Biochemist: What are the two sequences?

Structural biologist: The target is the ribonuclease VapC from Aurantimonadaceae: MKGYLIDTNVISTLAPRKKTFSPSFAHWLRQTDRDGLVFMSVVTLHELERGIERLDLRGATAKAGELRKWLETVLVEFGGAFLPVDLPTAALSGKLEARAIARGGNPGIGDALIAGTAHVNGLTVITENARDFAMFGVCHLLPSQAASI

The starting design is a 94-residue minibinder: RPFASLREAKARRSGKGDADRRVELFRKYADEFERALDARERSGDDGERDDLADELEDIASVFLSYWFFFGEDDPASRALGDEFQRLLARFLAQ

Modelled complex:
Amino acid sequence: MKGYLIDTNVISTLAPRKKTFSPSFAHWLRQTDRDGLVFMSVVTLHELERGIERLDLRGATAKAGELRKWLETVLVEFGGAFLPVDLPTAALSGKLEARAIARGGNPGIGDALIAGTAHVNGLTVITENARDFAMFGVCHLLPSQAASI
Amino acid sequence: RPFASLREAKARRSGKGDADRRVELFRKYADEFERALDARERSGDDGERDDLADELEDIASVFLSYWFFFGEDDPASRALGDEFQRLLARFLAQ
């Protein structure tokens, strides 16, 4: 195992004023990041930017501004940990997505790309959506499970 | 290319370069907070004062959350936390 890939929803729990914030997970994440074992997909950056921009466009300008500042901190601390969607990742993620759909799932392209990134790089996904990532056949843990390590 | 990308990501995780950027960002937010605080202390308009208070609360929320995770990683960040506490005390004393 070469480390952990933090999905979008999990990193979002670290945003200011989140009721889902977990001190034990935050401690685990900080220690694991100090060990050089924390990564994110560029898909997560795309999803965070989209979410913030949507808030701004809907008139929640103050909240969007707060989250933009928070995203700056994510990029300062984790910008070197973002992994690209390259050709092998794109190809594998397409196969994984199609297989999940054939099994009756309805995964999004973002989760498929994250799963492909994890497979190609030998990473364990940290996610609240264990069902979809189990369907992709990728190693995964809930944040609470990761924090118990 | 994928293995080069992972190796490249691991190599970029130097703590020294990150610490300089962290201090710059703490400085930026402390300066933004101080400017908004100064503006609010000068303002006689209730609407403007309320808007500035909201801005101050948002900056503080980001600063304190970020400082909680990383503020003790280096002496300059710790010093900026101390400076920010004095600014926050000015805001709360209004």

Biochemist: Where does it sit?

Structural biologist: Binder helix 1 lies against target Phe39, helix 2 follows the target helix bearing Lys69, Thr73 and Glu77, and helix 3 reaches target Arg17, Phe21 and Glu66. All structures and binding effects here are computed, not measured, and may be mistaken.

Biochemist: The first variant has Asp18→Tyr, Phe68→Leu and Phe69→Trp. What happens?

Structural biologist: Predicted binding is greatly reduced. In helix 2, Tyr18 gains a hydrogen bond to the backbone of target Glu77. In helix 3, Leu68 still meets target Phe21, and Trp69 adds target Leu29 but drops the backbone hydrogen bond to target Arg30. Binder Arg21 also leaves target Val76, and binder Asp73 loses its salt bridge to Arg30. The larger rings may unsettle the fit.

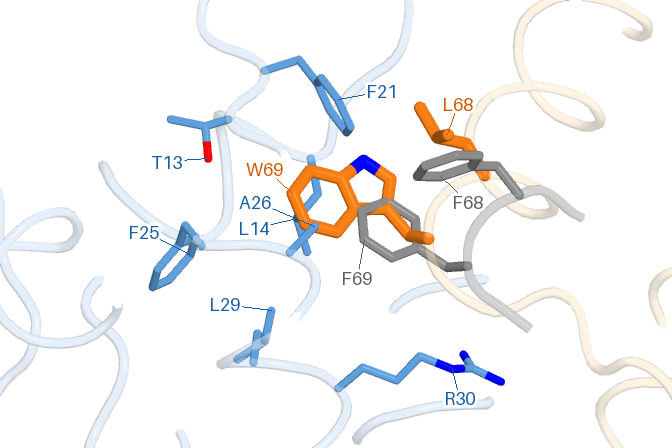
Phe69→Trp and Phe68→Leu near target Leu14, Phe21, Ala26 and Arg30, with old side chains gray, new ones orange and target residues blue. Only one of the repeated predictions is pictured each time, with dashes for its possible hydrogen bonds; some don't hold up in repeat predictions, and the text doesn't count them.

Biochemist: And Arg21→Phe with Asp73→Trp?

Structural biologist: This is a far poorer predicted binder, with no reliable placement on the target. Arg21 normally rests against target Val76, while Asp73, in a loop, pairs with target Arg30 and Arg34. Tryptophan cannot supply that negative charge, though either substitution could be responsible.

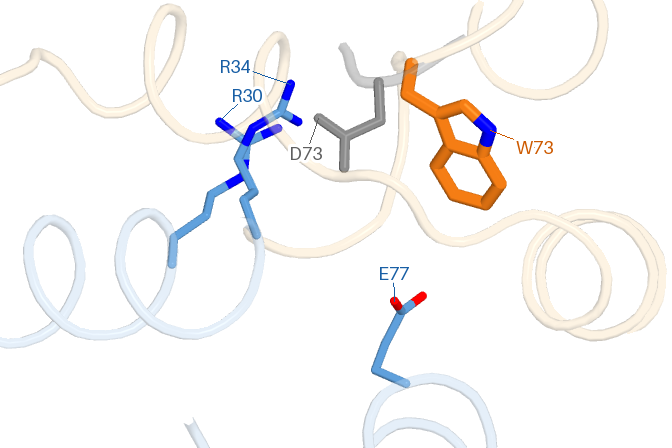
Asp73→Trp near target Arg30, Arg34 and Glu77, with the variant overlaid on the earlier pose.

Biochemist: What about Pro2→His, Phe3→Tyr and Tyr66→Gln?

Structural biologist: Predicted affinity falls sharply, and the pose becomes uncertain. The two N-terminal residues only graze the target near Val120. Tyr66, in helix 3, covers target Thr73 and hydrogen-bonds to target Glu77, so losing its ring seems the likeliest cause.

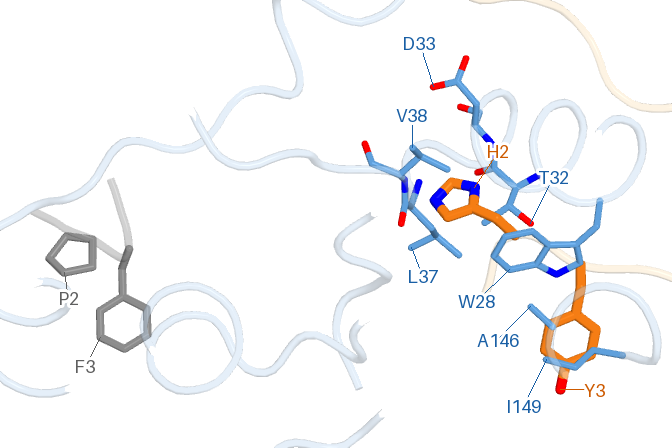
Phe3→Tyr and Pro2→His near target Trp28, Leu37 and Val38, with the variant overlaid on the earlier pose.

Biochemist: Lys10→Tyr, Arg21→Trp and Val62→Tyr?

Structural biologist: The combination is predicted to be severely damaging, and no dependable complex emerges. It places a bulky ring in each of three helices, where Lys10 meets target Phe39, Arg21 meets target Val76, and Val62 fits against target Glu66 and Lys69. Crowding is plausible.

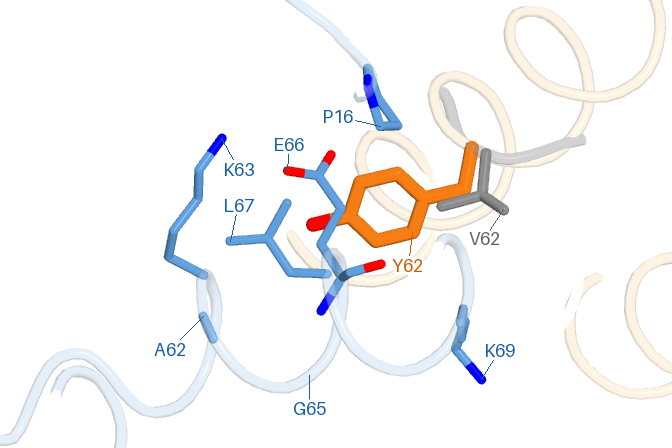
Val62→Tyr near target Pro16, Glu66 and Lys69, with the variant overlaid on the earlier pose.

Biochemist: How do Arg22→Asn and Asp73→Thr fare?

Structural biologist: Predicted binding is much weaker, without a trustworthy pose. Arg22, in helix 2, forms a salt bridge with target Glu77, as Asp73 does with target Arg30 and Arg34. Neutral polar groups probably cannot replace that charge pairing.

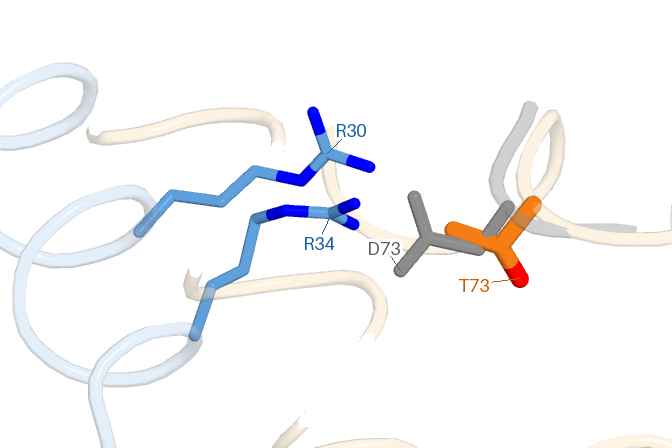
Asp73→Thr near target Arg30 and Arg34, with the variant overlaid on the earlier pose.

Biochemist: And Arg21→Glu with Asp58→Glu?

Structural biologist: Predicted affinity drops steeply, leaving the placement unresolved. Asp58, in helix 3, pairs with target Arg17 but also lies near target Glu66, and a longer acid might worsen that repulsion. Glu21 meanwhile reverses a charge beside target Val76, on a helix that already carries acids.

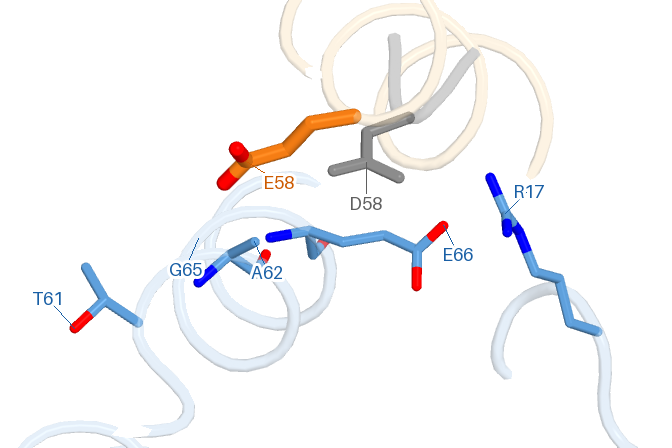
Asp58→Glu near target Arg17 and Glu66, with the variant overlaid on the earlier pose.

Biochemist: What do Ala9→Val, Arg21→Asn and Glu32→Gln do?

Structural biologist: They give a much poorer predicted binder with no convincing pose. Val9 adds bulk where alanine touches target Phe39, Asn21 shortens the side chain facing target Val76, and Gln32, in helix 2, removes the charge paired with target Lys69. Their effects cannot be separated.

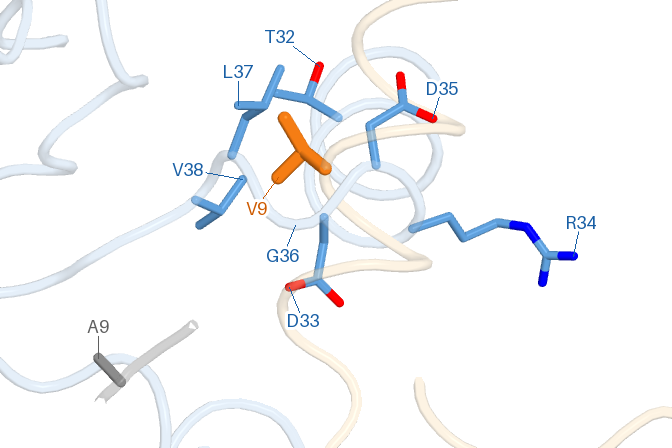
Ala9→Val near target Asp33, Leu37 and Val38, with the variant overlaid on the earlier pose.

Biochemist: Val62→Asn and Phe68→Ala?

Structural biologist: Predicted binding is heavily reduced, and the docking is unreliable. Asn62 puts a polar amide where valine meets target Glu66 and Lys69, and Ala68 removes the ring lying against target Phe21. Helix 3 probably loses too much nonpolar contact.

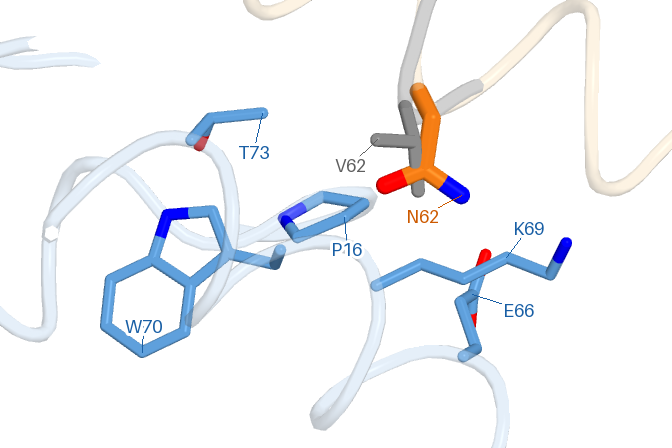
Val62→Asn near target Glu66, Lys69 and Thr73.

Biochemist: What about Asp58→Ser and Ser61→Ala?

Structural biologist: Predicted binding is improved, and this becomes the working design. Ser58 gives up the salt bridge to target Arg17 but hydrogen-bonds to target Glu66, where aspartate faced a like charge. Ala61, a turn along helix 3, loses serine's hydrogen bonds to both yet still touches Arg17. Binder Glu57 also loses its backbone bond to Arg17. Relieving repulsion, perhaps helped by alanine's preference for helices, may outweigh those losses.

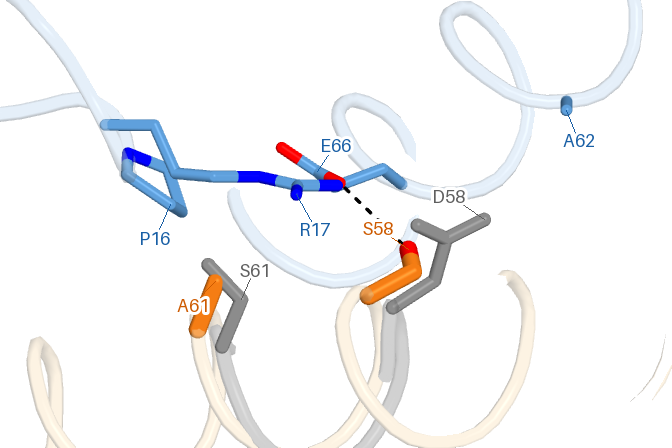
Ser61→Ala and Asp58→Ser near target Pro16, Arg17 and Glu66.

Biochemist: On that background, Ala4→Asn, Tyr29→Asp and Glu57→Leu?

Structural biologist: Predicted binding is weaker. Positions 4 and 57 have little target contact either way. Tyr29, in helix 2, lies against target Lys69 and hydrogen-bonds to its backbone and to target Glu72. Asp29 offers only a salt bridge to Lys69, which may not compensate for the ring.

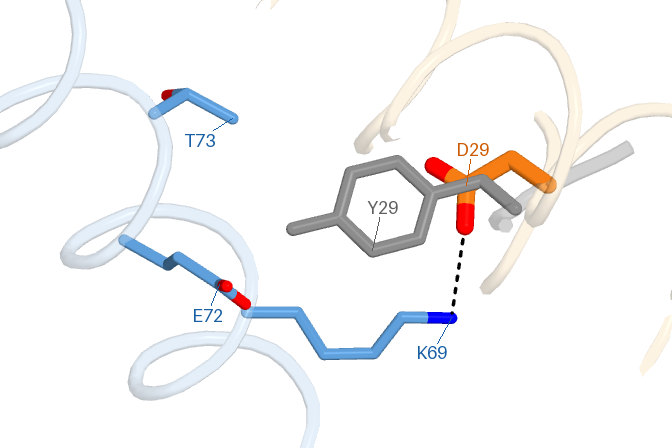
Tyr29→Asp near target Lys69, Glu72 and Thr73.

Biochemist: And Arg22→Ala with Phe70→Tyr?

Structural biologist: The pair is predicted to be very damaging, with no credible pose. Ala22 cannot form the salt bridge to target Glu77, and Tyr70 adds a hydroxyl where helix 3 presses against target Glu77 and Phe78. Either could disturb this shared patch.

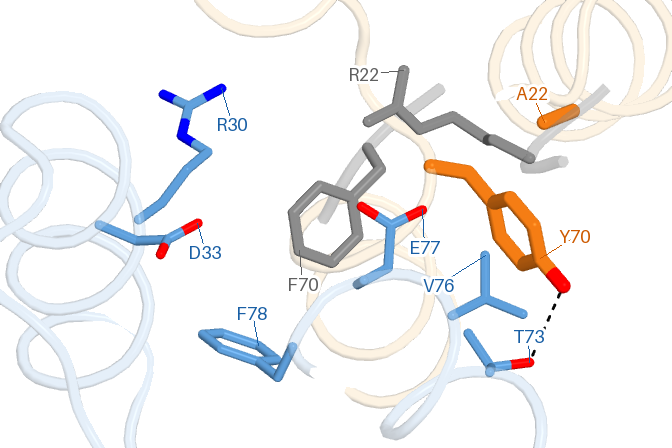
Phe70→Tyr and Arg22→Ala near target Val76, Glu77 and Phe78.

Biochemist: How about Lys10→Arg, Asp18→Glu and Leu25→Thr?

Structural biologist: Predicted affinity falls a long way. Arg10 stays on target Phe39, shifting its hydrogen bond from the backbone of target Lys2 to Gly36. Glu18 brings negative charge close to target Asp33 and Glu77. In helix 2, Thr25 largely loses leucine's contact with target Glu72, Thr73 and Val76, and binder Arg21 leaves Val76 too. Repulsion and looser packing probably both contribute.

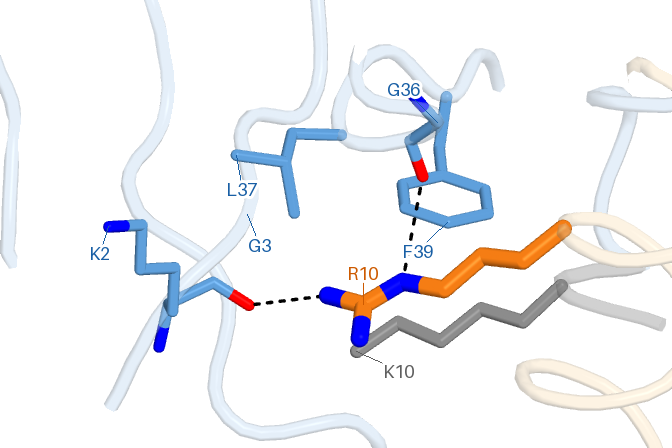
Lys10→Arg near target Lys2, Gly36 and Phe39.

Biochemist: Ser65→Gln and Phe69→Leu?

Structural biologist: This is a better predicted binder, and both substitutions join the working design. Ser65, in helix 3, scarcely reaches the target, whereas Gln65 hydrogen-bonds to the backbone of target Leu14 and lies against target Leu14, Pro16 and Phe21. Leu69 keeps contact with target Leu14 and Ala26 but gives up Phe21 and the backbone bond to Arg30. The pair may fill this patch better, with glutamine taking over at Phe21.

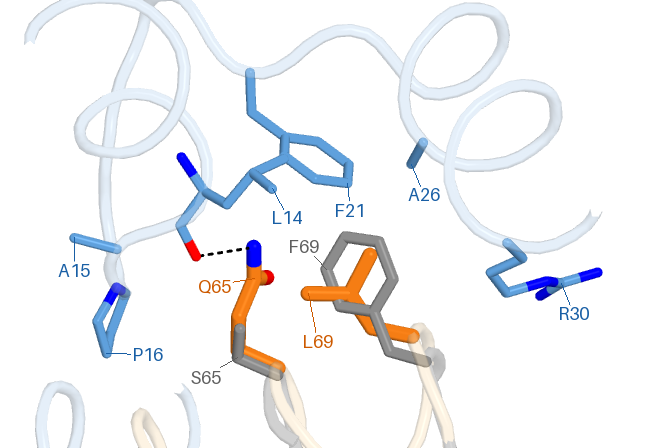
Phe69→Leu and Ser65→Gln near target Leu14, Pro16, Phe21 and Ala26.

Biochemist: What follows from Arg1→Ser, Phe3→Ile and Arg13→Gln?

Structural biologist: Predicted binding is essentially unchanged, so the working design stays. Neither residue at position 1 engages the target steadily. In helix 1, Ile3 meets target Met1, Lys2 and Gly3, whereas phenylalanine meets target Pro84. Gln13 touches target Gly80 but loses arginine's salt bridge to target Asp33 and bond to the Val38 backbone. Binder Arg7 gains contacts with target Met1 and Asp35, so gains and losses may cancel.

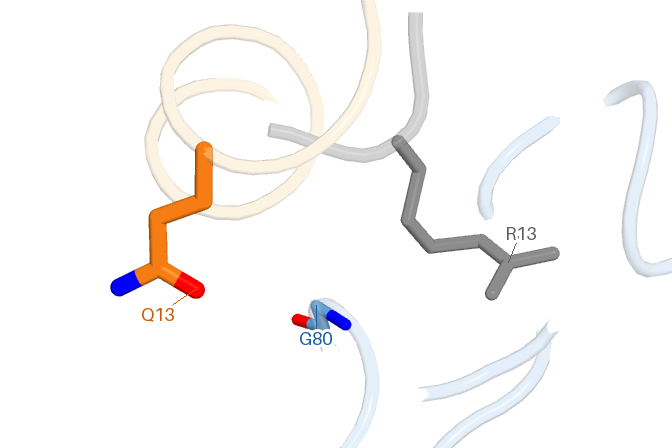
Arg13→Gln near target Gly80, with the earlier binder overlaid on the variant's pose.

Biochemist: And Asp18→His with Tyr29→Phe?

Structural biologist: They are predicted to be tolerated, without a gain, and are not kept. Where aspartate only brushes target Val76, His18 packs against and hydrogen-bonds to Val76 and Glu77. Phe29 loses tyrosine's hydrogen bonds but stays against target Lys69 and Thr73. The contacts don't explain why histidine's additions bring no net benefit.

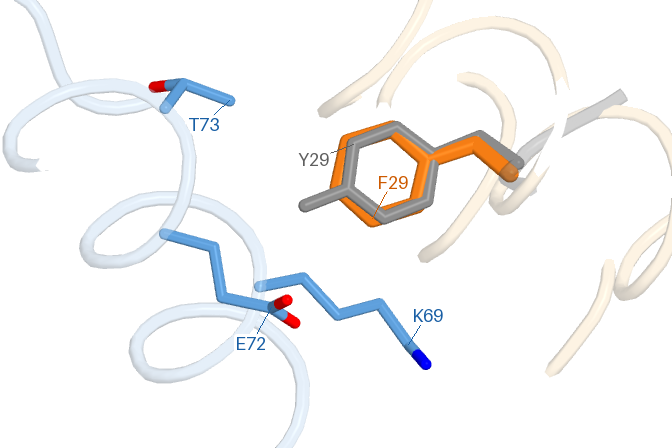
Tyr29→Phe near target Lys69, Glu72 and Thr73.

Biochemist: What about Tyr29→Phe with Phe68→Tyr?

Structural biologist: Predicted affinity is about level, and the working design stands. Tyr68 preserves phenylalanine's contact with target Phe21 and backbone bond to target Arg30, while Phe29 again covers target Lys69 and Thr73. At both positions the ring seems to matter more than a hydroxyl.

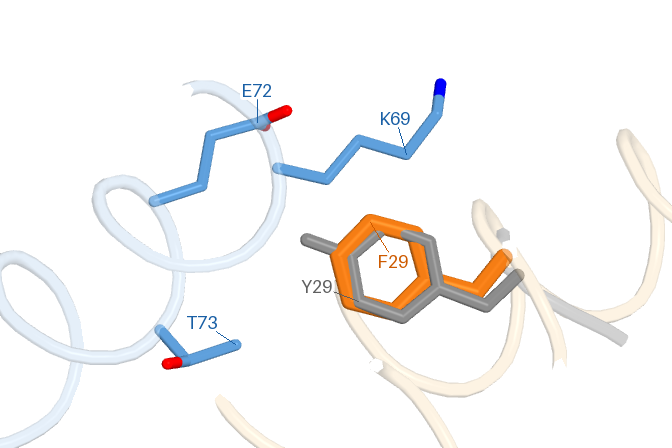
Tyr29→Phe beside target Lys69, Glu72 and Thr73.

Biochemist: And Phe3→Ile, Ala9→Glu and Tyr29→Phe?

Structural biologist: Predicted binding is stronger, and all three are carried forward. Ile3 exchanges target Pro84 for the nonpolar Leu37 and Phe39. Glu9 gives up alanine's contact with Phe39 and finds no steady partner, while Phe29 keeps its packing. Binder Arg1 gains a backbone hydrogen bond with target Val120, and binder Arg13 releases target Asp33 and Val38. Helix 1 may be seated better, but Ile3 and Phe29 also occur in neutral variants, so no single substitution earns the credit.

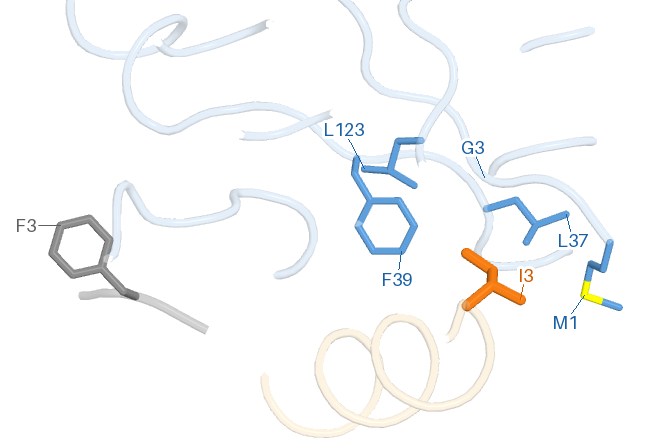
Phe3→Ile near target Leu37, Phe39 and Leu123, with the earlier binder overlaid on the variant's pose.

Biochemist: Which design is best overall?

Structural biologist: That last variant, a far better predicted binder than the start, with a confidently modelled interface. It carries Phe3→Ile, Ala9→Glu, Tyr29→Phe, Asp58→Ser, Ser61→Ala, Ser65→Gln and Phe69→Leu.

Its sequence is: RPIASLREEKARRSGKGDADRRVELFRKFADEFERALDARERSGDDGERDDLADELESIAAVFLQYWFLFGEDDPASRALGDEFQRLLARFLAQ

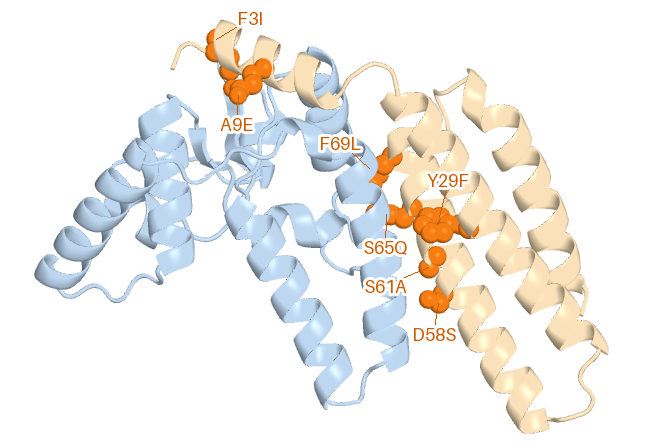
The final complex, with the target pale blue, the binder pale orange and side chains that differ from the start as orange spheres.

Biochemist: So what does this target want from a binder?

Structural biologist: The predictions favor nonpolar packing bordered by matched charges, though every variant combines substitutions, so individual preferences are inferred. In helix 1, aliphatic Ile3 and Leu6 cover target Phe39, and Lys10 pairs with target Asp33. In helix 2, they favor Arg21 and Leu25 against target Val76, a ring at 29, and Arg22, Lys28 and Glu32 opposite target Glu77, Glu72 and Lys69.

In helix 3, they favor small neutral residues at 58 and 61, compact Val62, glutamine at 65 reaching the target's Leu14 backbone, rings at 66, 68 and 70, and leucine at 69. They weigh against acids crowding target Glu66 or Glu77, bulky rings at 21 or 62, tryptophan at 69, shrinking Leu25, and replacing Arg21, Arg22 or Asp73.